# Fitting a minibinder to a MaoC-like domain

The surface this binder covers, on a MaoC-like domain-containing protein from Chloroflexota, includes an exposed strand edge, neighbouring helices with greasy side chains, and loops bearing charged groups. The 73-residue binder meets it with a strand, two helices and an acidic loop.

Target sequence: MAEINVNDKLPTVTKHITQEKIELFEDCGILDRQNIHNNPDIARERLKFDFPIASGRMSVTYASEIIRQFVGADAFSHSGTVNLKFLKPVIQGDTVNVSGSVSSTENVTGGTLVTMNIECENQNGEKTAIGQGTAVIK

Starting binder: DFDDLDEDKTPTIDVDDDDDDDYGGLYWLRMPAGSKTAKALMLMMSYKVLDEVISEEEEEKLKKKVKKVLEDN

Modelled complex:
Amino acid sequence: MAEINVNDKLPTVTKHITQEKIELFEDCGILDRQNIHNNPDIARERLKFDFPIASGRMSVTYASEIIRQFVGADAFSHSGTVNLKFLKPVIQGDTVNVSGSVSSTENVTGGTLVTMNIECENQNGEKTAIGQGTAVIK
Amino acid sequence: DFDDLDEDKTPTIDVDDDDDDDYGGLYWLRMPAGSKTAKALMLMMSYKVLDEVISEEEEEKLKKKVKKVLEDN
Repeated sequence: MAEINVNDKLPTVTKHITQEKIELFEDCGILDRQNIHNNPDIARERLKFDFPIASGRMSVTYASEIIRQFVGADAFSHSGTVNLKFLKPVIQGDTVNVSGSVSSTENVTGGTLVTMNIECENQNGEKTAIGQGTAVIK
Repeated sequence: DFDDLDEDKTPTIDVDDDDDDDYGGLYWLRMPAGSKTAKALMLMMSYKVLDEVISEEEEEKLKKKVKKVLEDN
């Protein structure tokens, strides 16, 4: 079993955001109504963009991806959580850089509870989301 | 403006709720363990849909599978 320590770095990913990816994500139907991510009139009215913006759930996916790579698919599937605070919108043409590090470990029933800080940054170094994920590993 | 006065009142949206994240300010998205959204995201990761261009055929298969997961949970 690999040892996990506070301040260990998670793998990183870089995602290039396109309107096609935003549309595909929404077409999968996680949200079942018109919103700022699937309707340009709503995005314009509420946020002054002439186009839909990326769902925060896309960034939750990216955070899940790096956590899953770090702790393993089984641990993430059974115990994984993600909790992100969104600070700035993500739009077509942006790059989202997702990174993280272990903030704590704790012995619990079933193994070790790992808590990880997560950050999403755009191409300008601005944080678009920050938060934490957790998983229990054996 | 960033509203630090209301940090403990920053709205939290559960990823499984049908509410979208279209608030005009700060918000939390919370994905608890075992959520239906987590299952859907695992399917999307397996198709690499957020990394690569996928074929129309694969896109339709993915949409069907995600719809099934959401309906079953």

Every structure and outcome here is computed, so binding is predicted rather than measured. Each round swaps binder residues in the parent sequence, the best design so far. Swaps come in groups, so explanations are inferences.

## Round 1

What happens if Met31 goes to Phe and Met44 to Ile? The modelled interaction gets weaker. On the binder's strand, Met31 lies against the target's Val60, Phe76 and Val82 and pairs backbones with Val82; Phe loses that hold. In the first helix, Ile44 no longer reaches the target's Ile30. Methionine's flexibility may suit both sites.

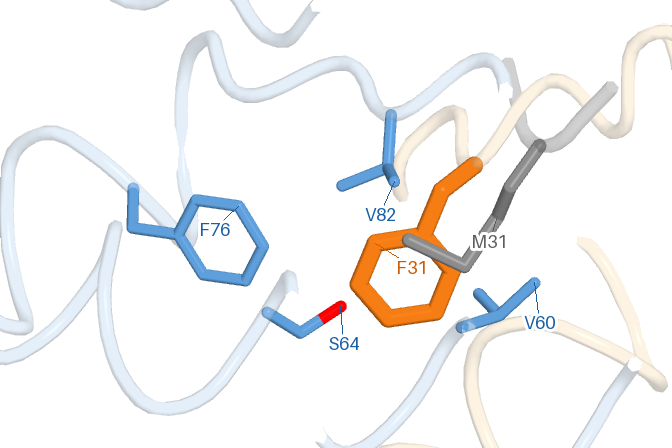
Met31 to Phe, with the old side chain gray, the new one orange, and target residues including Val60, Phe76 and Val82 blue. These views use one predicted model apiece and draw its polar contacts as dashes; the text goes by what most predictions agree on, which may be fewer bonds.

## Round 2

How about Asp19 to Gln with Met44 to Tyr? This is expected to hurt. Loop residue 19 keeps its backbone hydrogen bond to the target's Arg57. Tyr44 reaches the target's Leu24 but, like isoleucine before it, gives up Ile30.

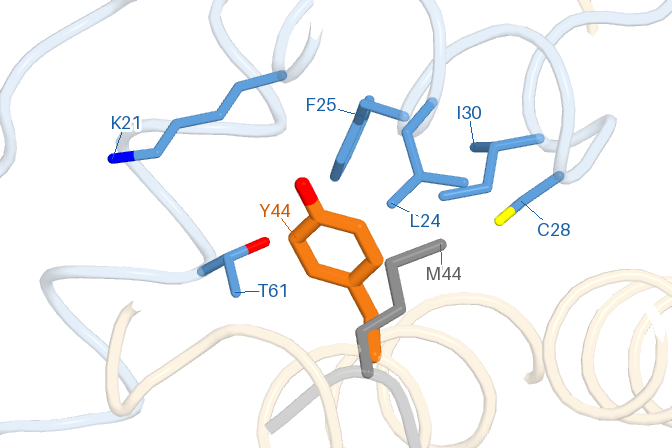
Met44 to Tyr, beside the target's Leu24, Phe25, Cys28 and Ile30.

## Round 3

What do Asp17 to Ser and Gly34 to Lys bring? A predicted gain, and both are carried forward. Ser17 preserves the backbone bond to the target's Arg57, perhaps easing charge crowding in the acidic loop. Lys34, just past the strand, meets the target's His78, where glycine made no lasting contact.

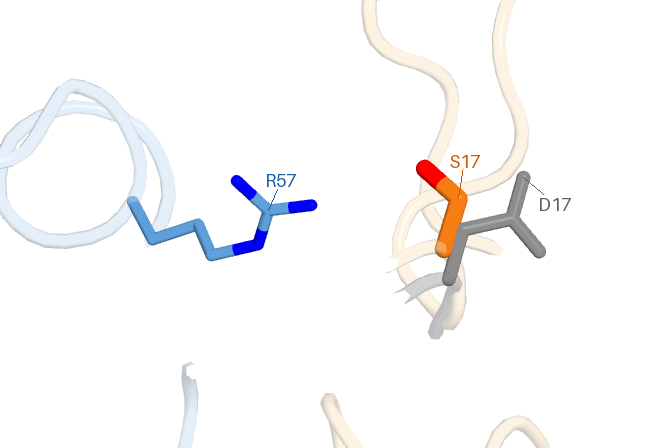
Asp17 to Ser, near the target's Arg57.

## Round 4

Now take Ser17 to Gly, Met45 to Gln and Val66 to Asp: what follows? The predicted loss is large, and the binder cannot be placed reliably. In the parent sequence, Ser17 bonds to the target's Arg57, Met45 covers Thr61, Ser64 and Glu65, and Val66 touches Cys28. A looser loop or newly polar helix faces could be responsible, but there are no trustworthy new contacts to check.

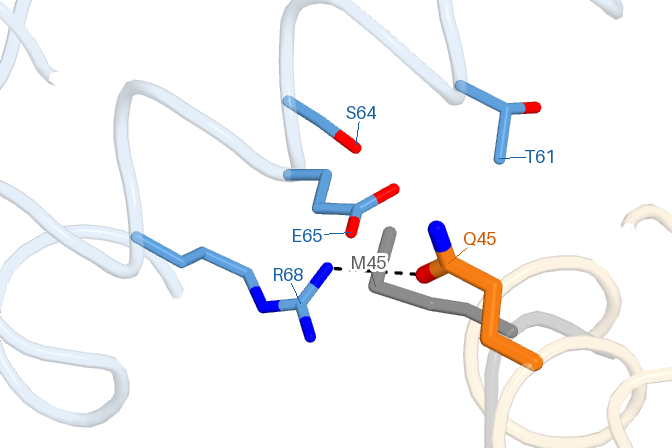
Met45 to Gln, with the target's Thr61, Ser64, Glu65 and Arg68.

## Round 5

Where do Asp21 to Asn, Asp22 to Phe and Glu52 to Leu lead? To a weaker modelled interaction. All three loop positions only graze the target in the parent sequence. Asn21 now sits clear, while Phe22 finds the target's Ile36 and Leu47, and Leu52 finds Glu20, Lys21 and Leu24. These added contacts leave the loss unexplained.

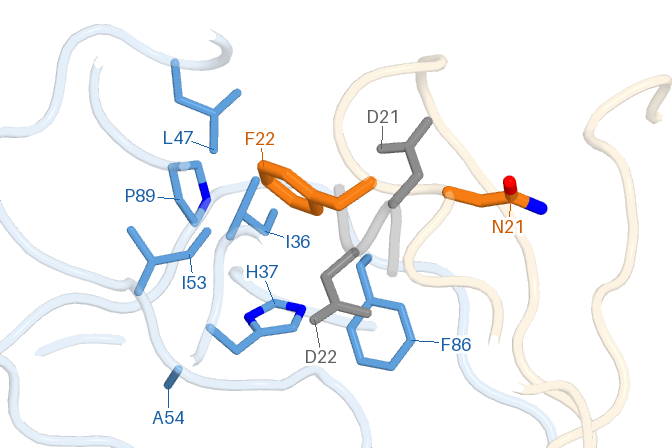
Asp22 to Phe and Asp21 to Asn, near the target's Ile36, His37 and Leu47.

## Round 6

What comes of Leu41 to Ala and Leu70 to Ile? The pair is expected to hurt. Leu41, in the first helix, rests against the target's Phe25 and Ile30, whereas alanine touches only Thr61. Residue 70 retains the target's Ile30, so lost hydrophobic packing at 41 is the likelier cause.

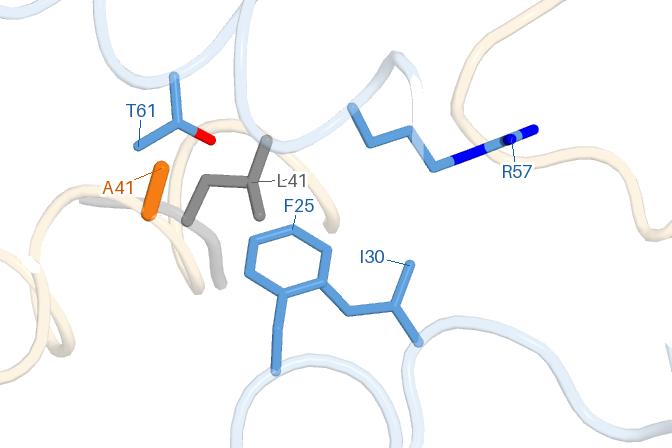
Leu41 to Ala, among the target's Phe25, Ile30 and Thr61.

## Round 7

And Leu26 to Pro with Met45 to Leu? The modelled interaction gets stronger, and both join the parent sequence. Leu45 keeps the target's Thr61 and Glu65, releasing Ser64. Pro26 brushes the target where leucine stood clear, and binder Tyr27 regains a backbone bond to the target's Phe86, lost in round 3. Proline may steady the entry to the strand.

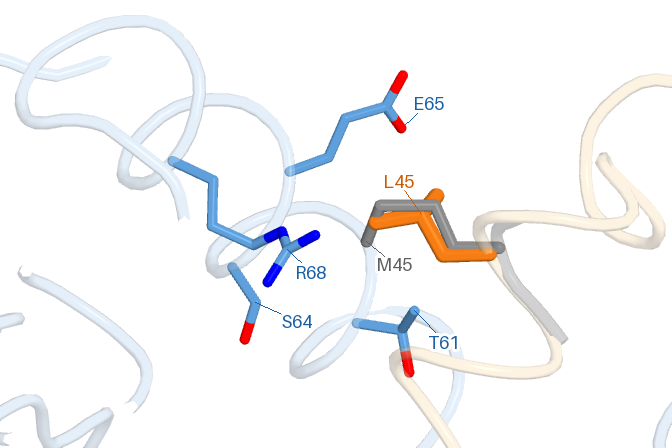
Met45 to Leu, facing the target's Thr61, Ser64 and Glu65.

## Round 8

How does the binder take Asp21 to Leu and Leu41 to Phe? With a large predicted loss. In the current parent sequence, Asp21 hydrogen-bonds to the target's His37 and the backbone of Gly56; leucine's side chain cannot, and it loses contact. Phe41 keeps the target's Phe25 and Ile30 and adds Arg57, Val60 and Thr61. Either the ring crowds the site or the missing polar anchor outweighs it.

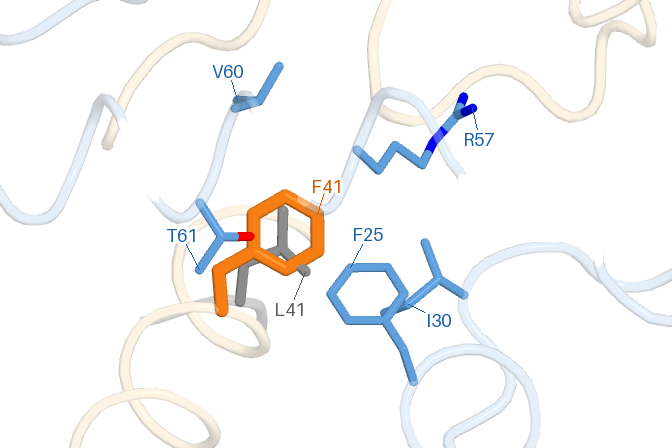
Leu41 to Phe, amid the target's Phe25, Ile30, Arg57, Val60 and Thr61.

## Round 9

What should we expect from Asp51 to Gly and Lys63 to Arg? The modelled interaction weakens. Loop residue Asp51 forms a salt bridge with the target's Lys15, despite lying near the like-charged Glu65; glycine contacts neither. In the second helix, residue 63 shifts from the target's Asp27 to Cys28. Losing the bridge plausibly matters.

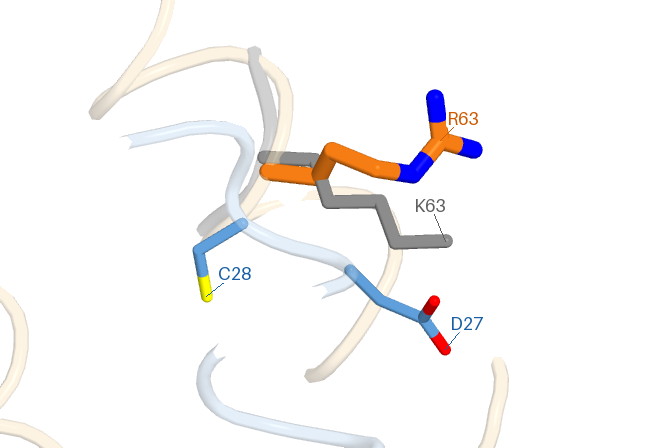
Lys63 to Arg, by the target's Asp27 and Cys28.

## Round 10

What if Ala33 goes to Leu and Leu45 to Phe? This is expected to hurt a great deal. Ala33 nestles against the target's Phe76, Ser77 and Gly80, pairing backbones with Gly80; leucine touches only Ser79. Phe45 keeps the target's Glu65 but loses Thr61. Both sites may lack room for the extra bulk.

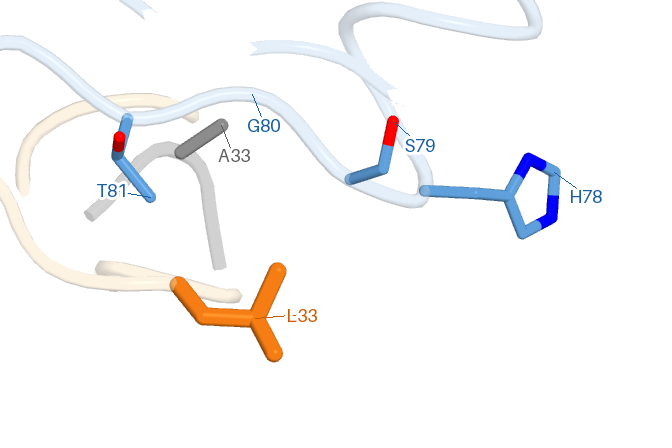
Ala33 to Leu, with the old binder laid onto the new pose, near the target's Ser79 and Gly80.

## Round 11

How do Val15 to Ala and Asp51 to Gln fare? They bring a predicted loss. Loop residue 15 keeps its backbone bond to the target's Arg57. Gln51 replaces repulsion from the target's Glu65 with a hydrogen bond and makes a backbone bond to Lys21, but forfeits the Lys15 salt bridge. As with glycine, the missing charge is a suspect.

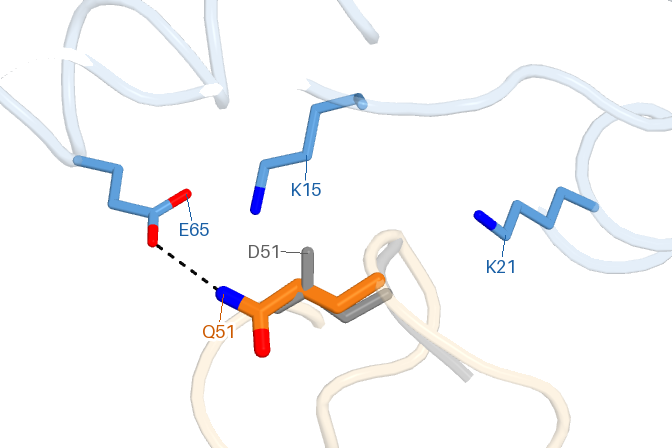
Asp51 to Gln, with the target's Lys15, Lys21 and Glu65.

## Round 12

In the second helix, what do Glu59 to Asn and Leu70 to Ile do? They weaken the modelled interaction. Asn59 stays against the target's Leu24 and turns a like-charge encounter with Asp27 into a hydrogen bond. Residue 70 loses only a glancing touch on the target's Gly29 and Ile30. The contacts offer no clear explanation.

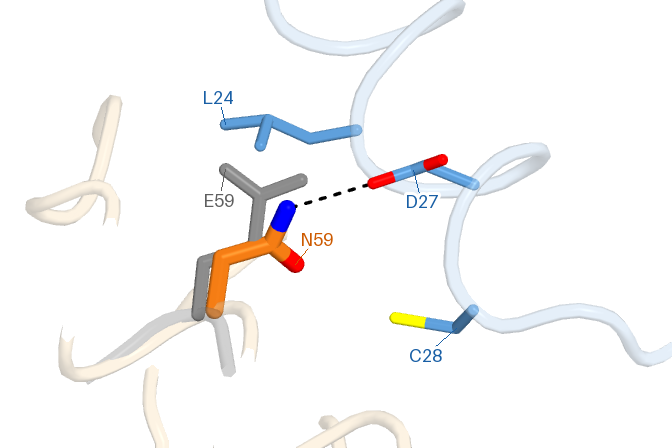
Glu59 to Asn, next to the target's Leu24 and Asp27.

## Round 13

Consider Trp28 to Leu, Val66 to Ile and Leu70 to Phe: which way does this go? It is expected to hurt. Ile66 and Phe70 make firmer contact with the target's Cys28 and Ile30, respectively. On the strand, Leu28 still spans the target's Asn83, Leu84 and Lys85, though with less surface than tryptophan's broad ring, which may be the cost.

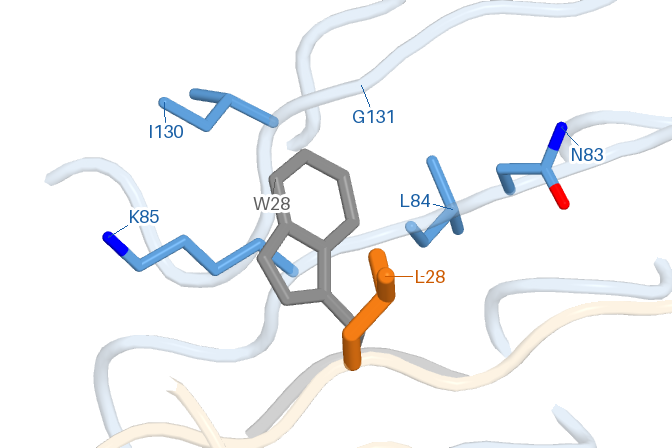
Trp28 to Leu, over the target's Asn83, Leu84 and Lys85.

## Round 14

What about Asp4 to Asn, Asp20 to Glu and Asp22 to Arg? These are expected to help, and all are kept. The longer Glu20 retains the target's Asn35 and a salt bridge to Arg46, and also reaches Ile36, bonding to its backbone. Arg22 gives up aspartate's contacts with the target's Ile36 and Arg46, while residue 4 stays off the interface. Nearby, binder Asp18 gains a salt bridge to the target's Arg33. The less acidic loop may be settling more comfortably.

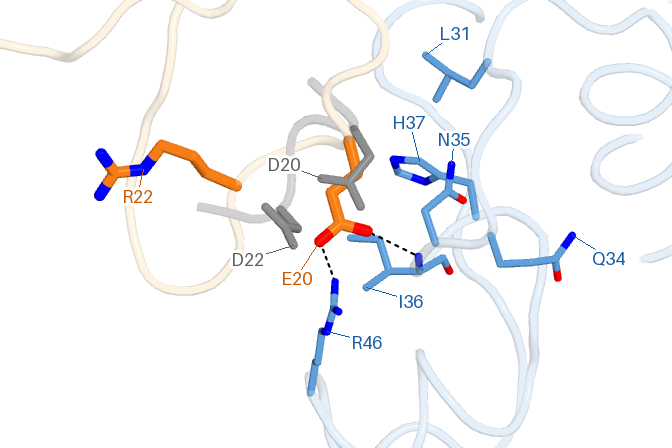
Asp20 to Glu and Asp22 to Arg, near the target's Asn35, Ile36 and Arg46.

## Round 15

What results from Lys39 to Arg, Met42 to Gln and Val66 to Ile? A predicted loss. Residue 39 remains out of contact, and Ile66 again meets the target's Cys28. In the first helix, Met42 lies across the target's Ser64 and Arg68; glutamine hydrogen-bonds to Arg68 but leaves Ser64. That bond may not repay the lost nonpolar cover.

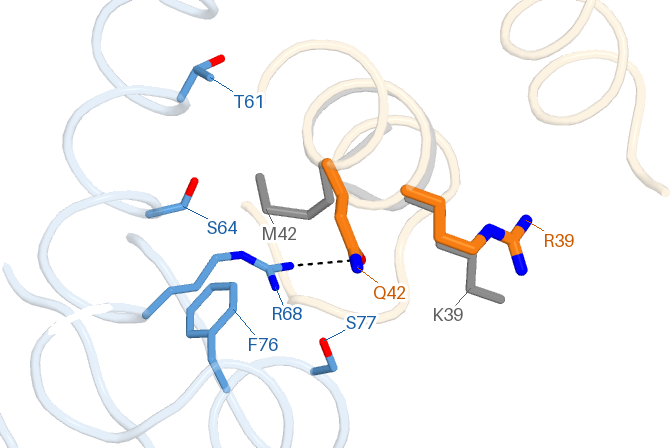
Met42 to Gln and Lys39 to Arg, with the target's Ser64 and Arg68.

## Round 16

How does the model respond to Asp14 to Glu and Leu45 to Arg? The modelled interaction gets much weaker. Glu14 loses the loop's backbone bond from this position to the target's Arg57. Arg45 stays by the target's Glu65 without forming a salt bridge, leaves Thr61, and brings positive charge close to Arg68. Both disruptions could contribute.

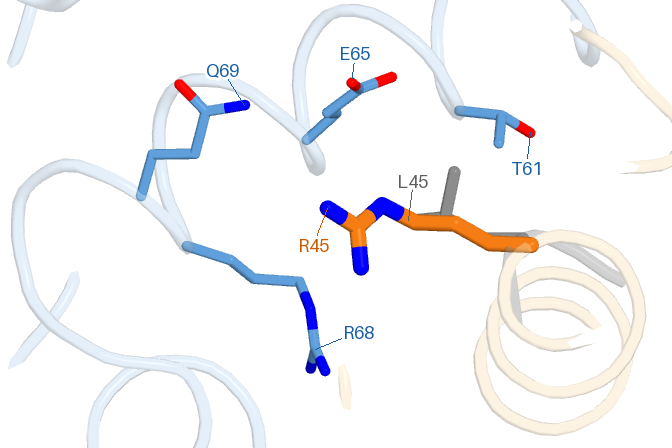
Leu45 to Arg, among the target's Thr61, Glu65 and Arg68.

## Round 17

Suppose Trp28 goes to Val and Met42 to Gln? The predicted loss is large. Of tryptophan's target partners, valine keeps only Lys85, losing Asn83 and Leu84. Gln42 again leaves the target's Ser64, this time without bonding to Arg68. Packing thins on strand and helix together.

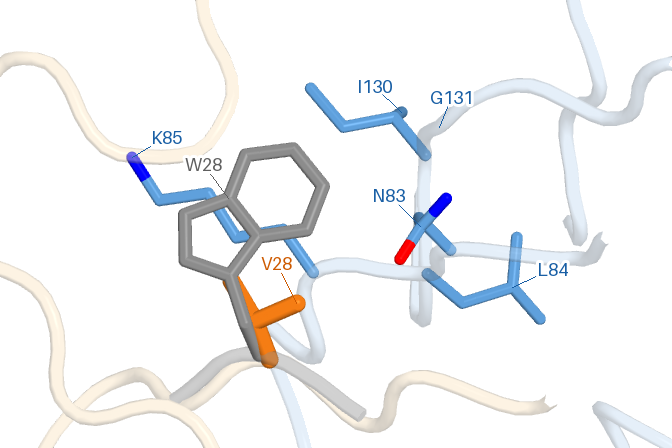
Trp28 to Val, beside the target's Asn83, Leu84 and Lys85.

## Round 18

And Trp28 to Val alongside Arg22 to Glu? This is expected to hurt. Neither version of residue 22 holds the target, and Val28 again reaches only the target's Lys85. That lysine also loses binder Asp8 and Thr10, so the large ring may help organize its surroundings.

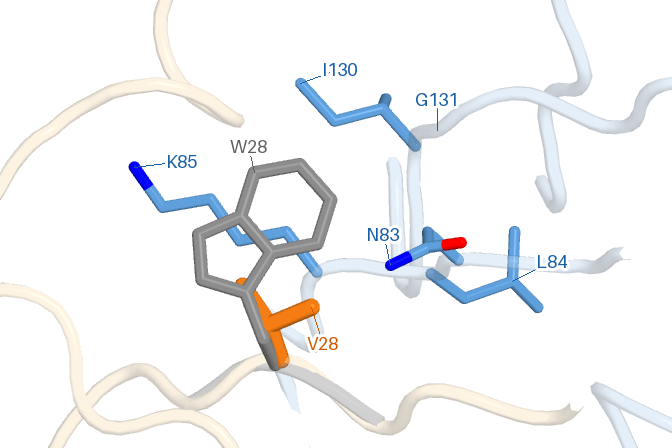
Trp28 to Val, with the target's Asn83, Lys85 and Ile130.

## Round 19

What of Trp28 to Val with Thr37 to Val? The modelled interaction weakens. Residue 37, in the first helix, skims the target's Ile30 either way, while Val28 once more loses the target's Asn83 and Leu84. Three losses with different partner swaps implicate the valine at 28, though it is never tested alone.

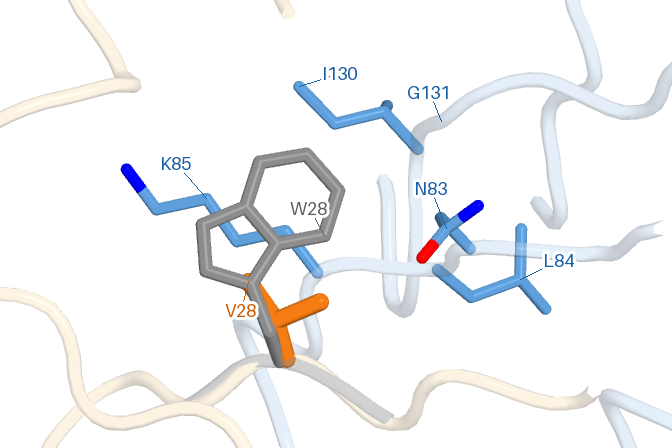
Trp28 to Val, opposite the target's strand residues Asn83 to Lys85.

## What this target wants

The best design comes from round 14, with a confidently modelled interface and a large predicted gain over the start. It carries Asp4 to Asn, Asp17 to Ser, Asp20 to Glu, Asp22 to Arg, Leu26 to Pro, Gly34 to Lys and Met45 to Leu.

Final binder: DFDNLDEDKTPTIDVDSDDEDRYGGPYWLRMPAKSKTAKALMLMLSYKVLDEVISEEEEEKLKKKVKKVLEDN

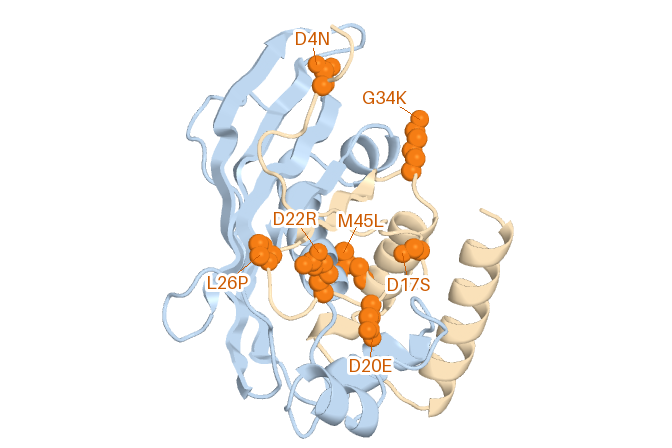
The final complex, with the target pale blue, the binder pale orange, and side chains that differ from the start as orange spheres.

The predictions favor a binder strand whose Tyr27, Leu29, Met31 and following Ala33 pair backbones with the target's Phe86, Leu84, Val82 and Gly80. They prefer a broad aromatic at binder position 28, a flexible side chain at 31 and a small one at 33.

In the first helix, they favor medium-sized nonpolar residues: Leu41 and Met44 against the target's Phe25 and Ile30, Met42 across its Ser64 and Arg68, and Leu45 over its Thr61 and Glu65.

In the loops, they favor backbone bonds to the target's Arg57 and well-placed acids: binder Asp18, Glu20, Asp21 and Asp51 face the target's Arg33, Arg46, His37 and Lys15, respectively.

With the caution that swaps were judged in groups, the predictions argue against shrinking binder Trp28 or Leu41, removing the charge at 21 or 51, and putting aromatic or polar side chains on the first helix's contact face.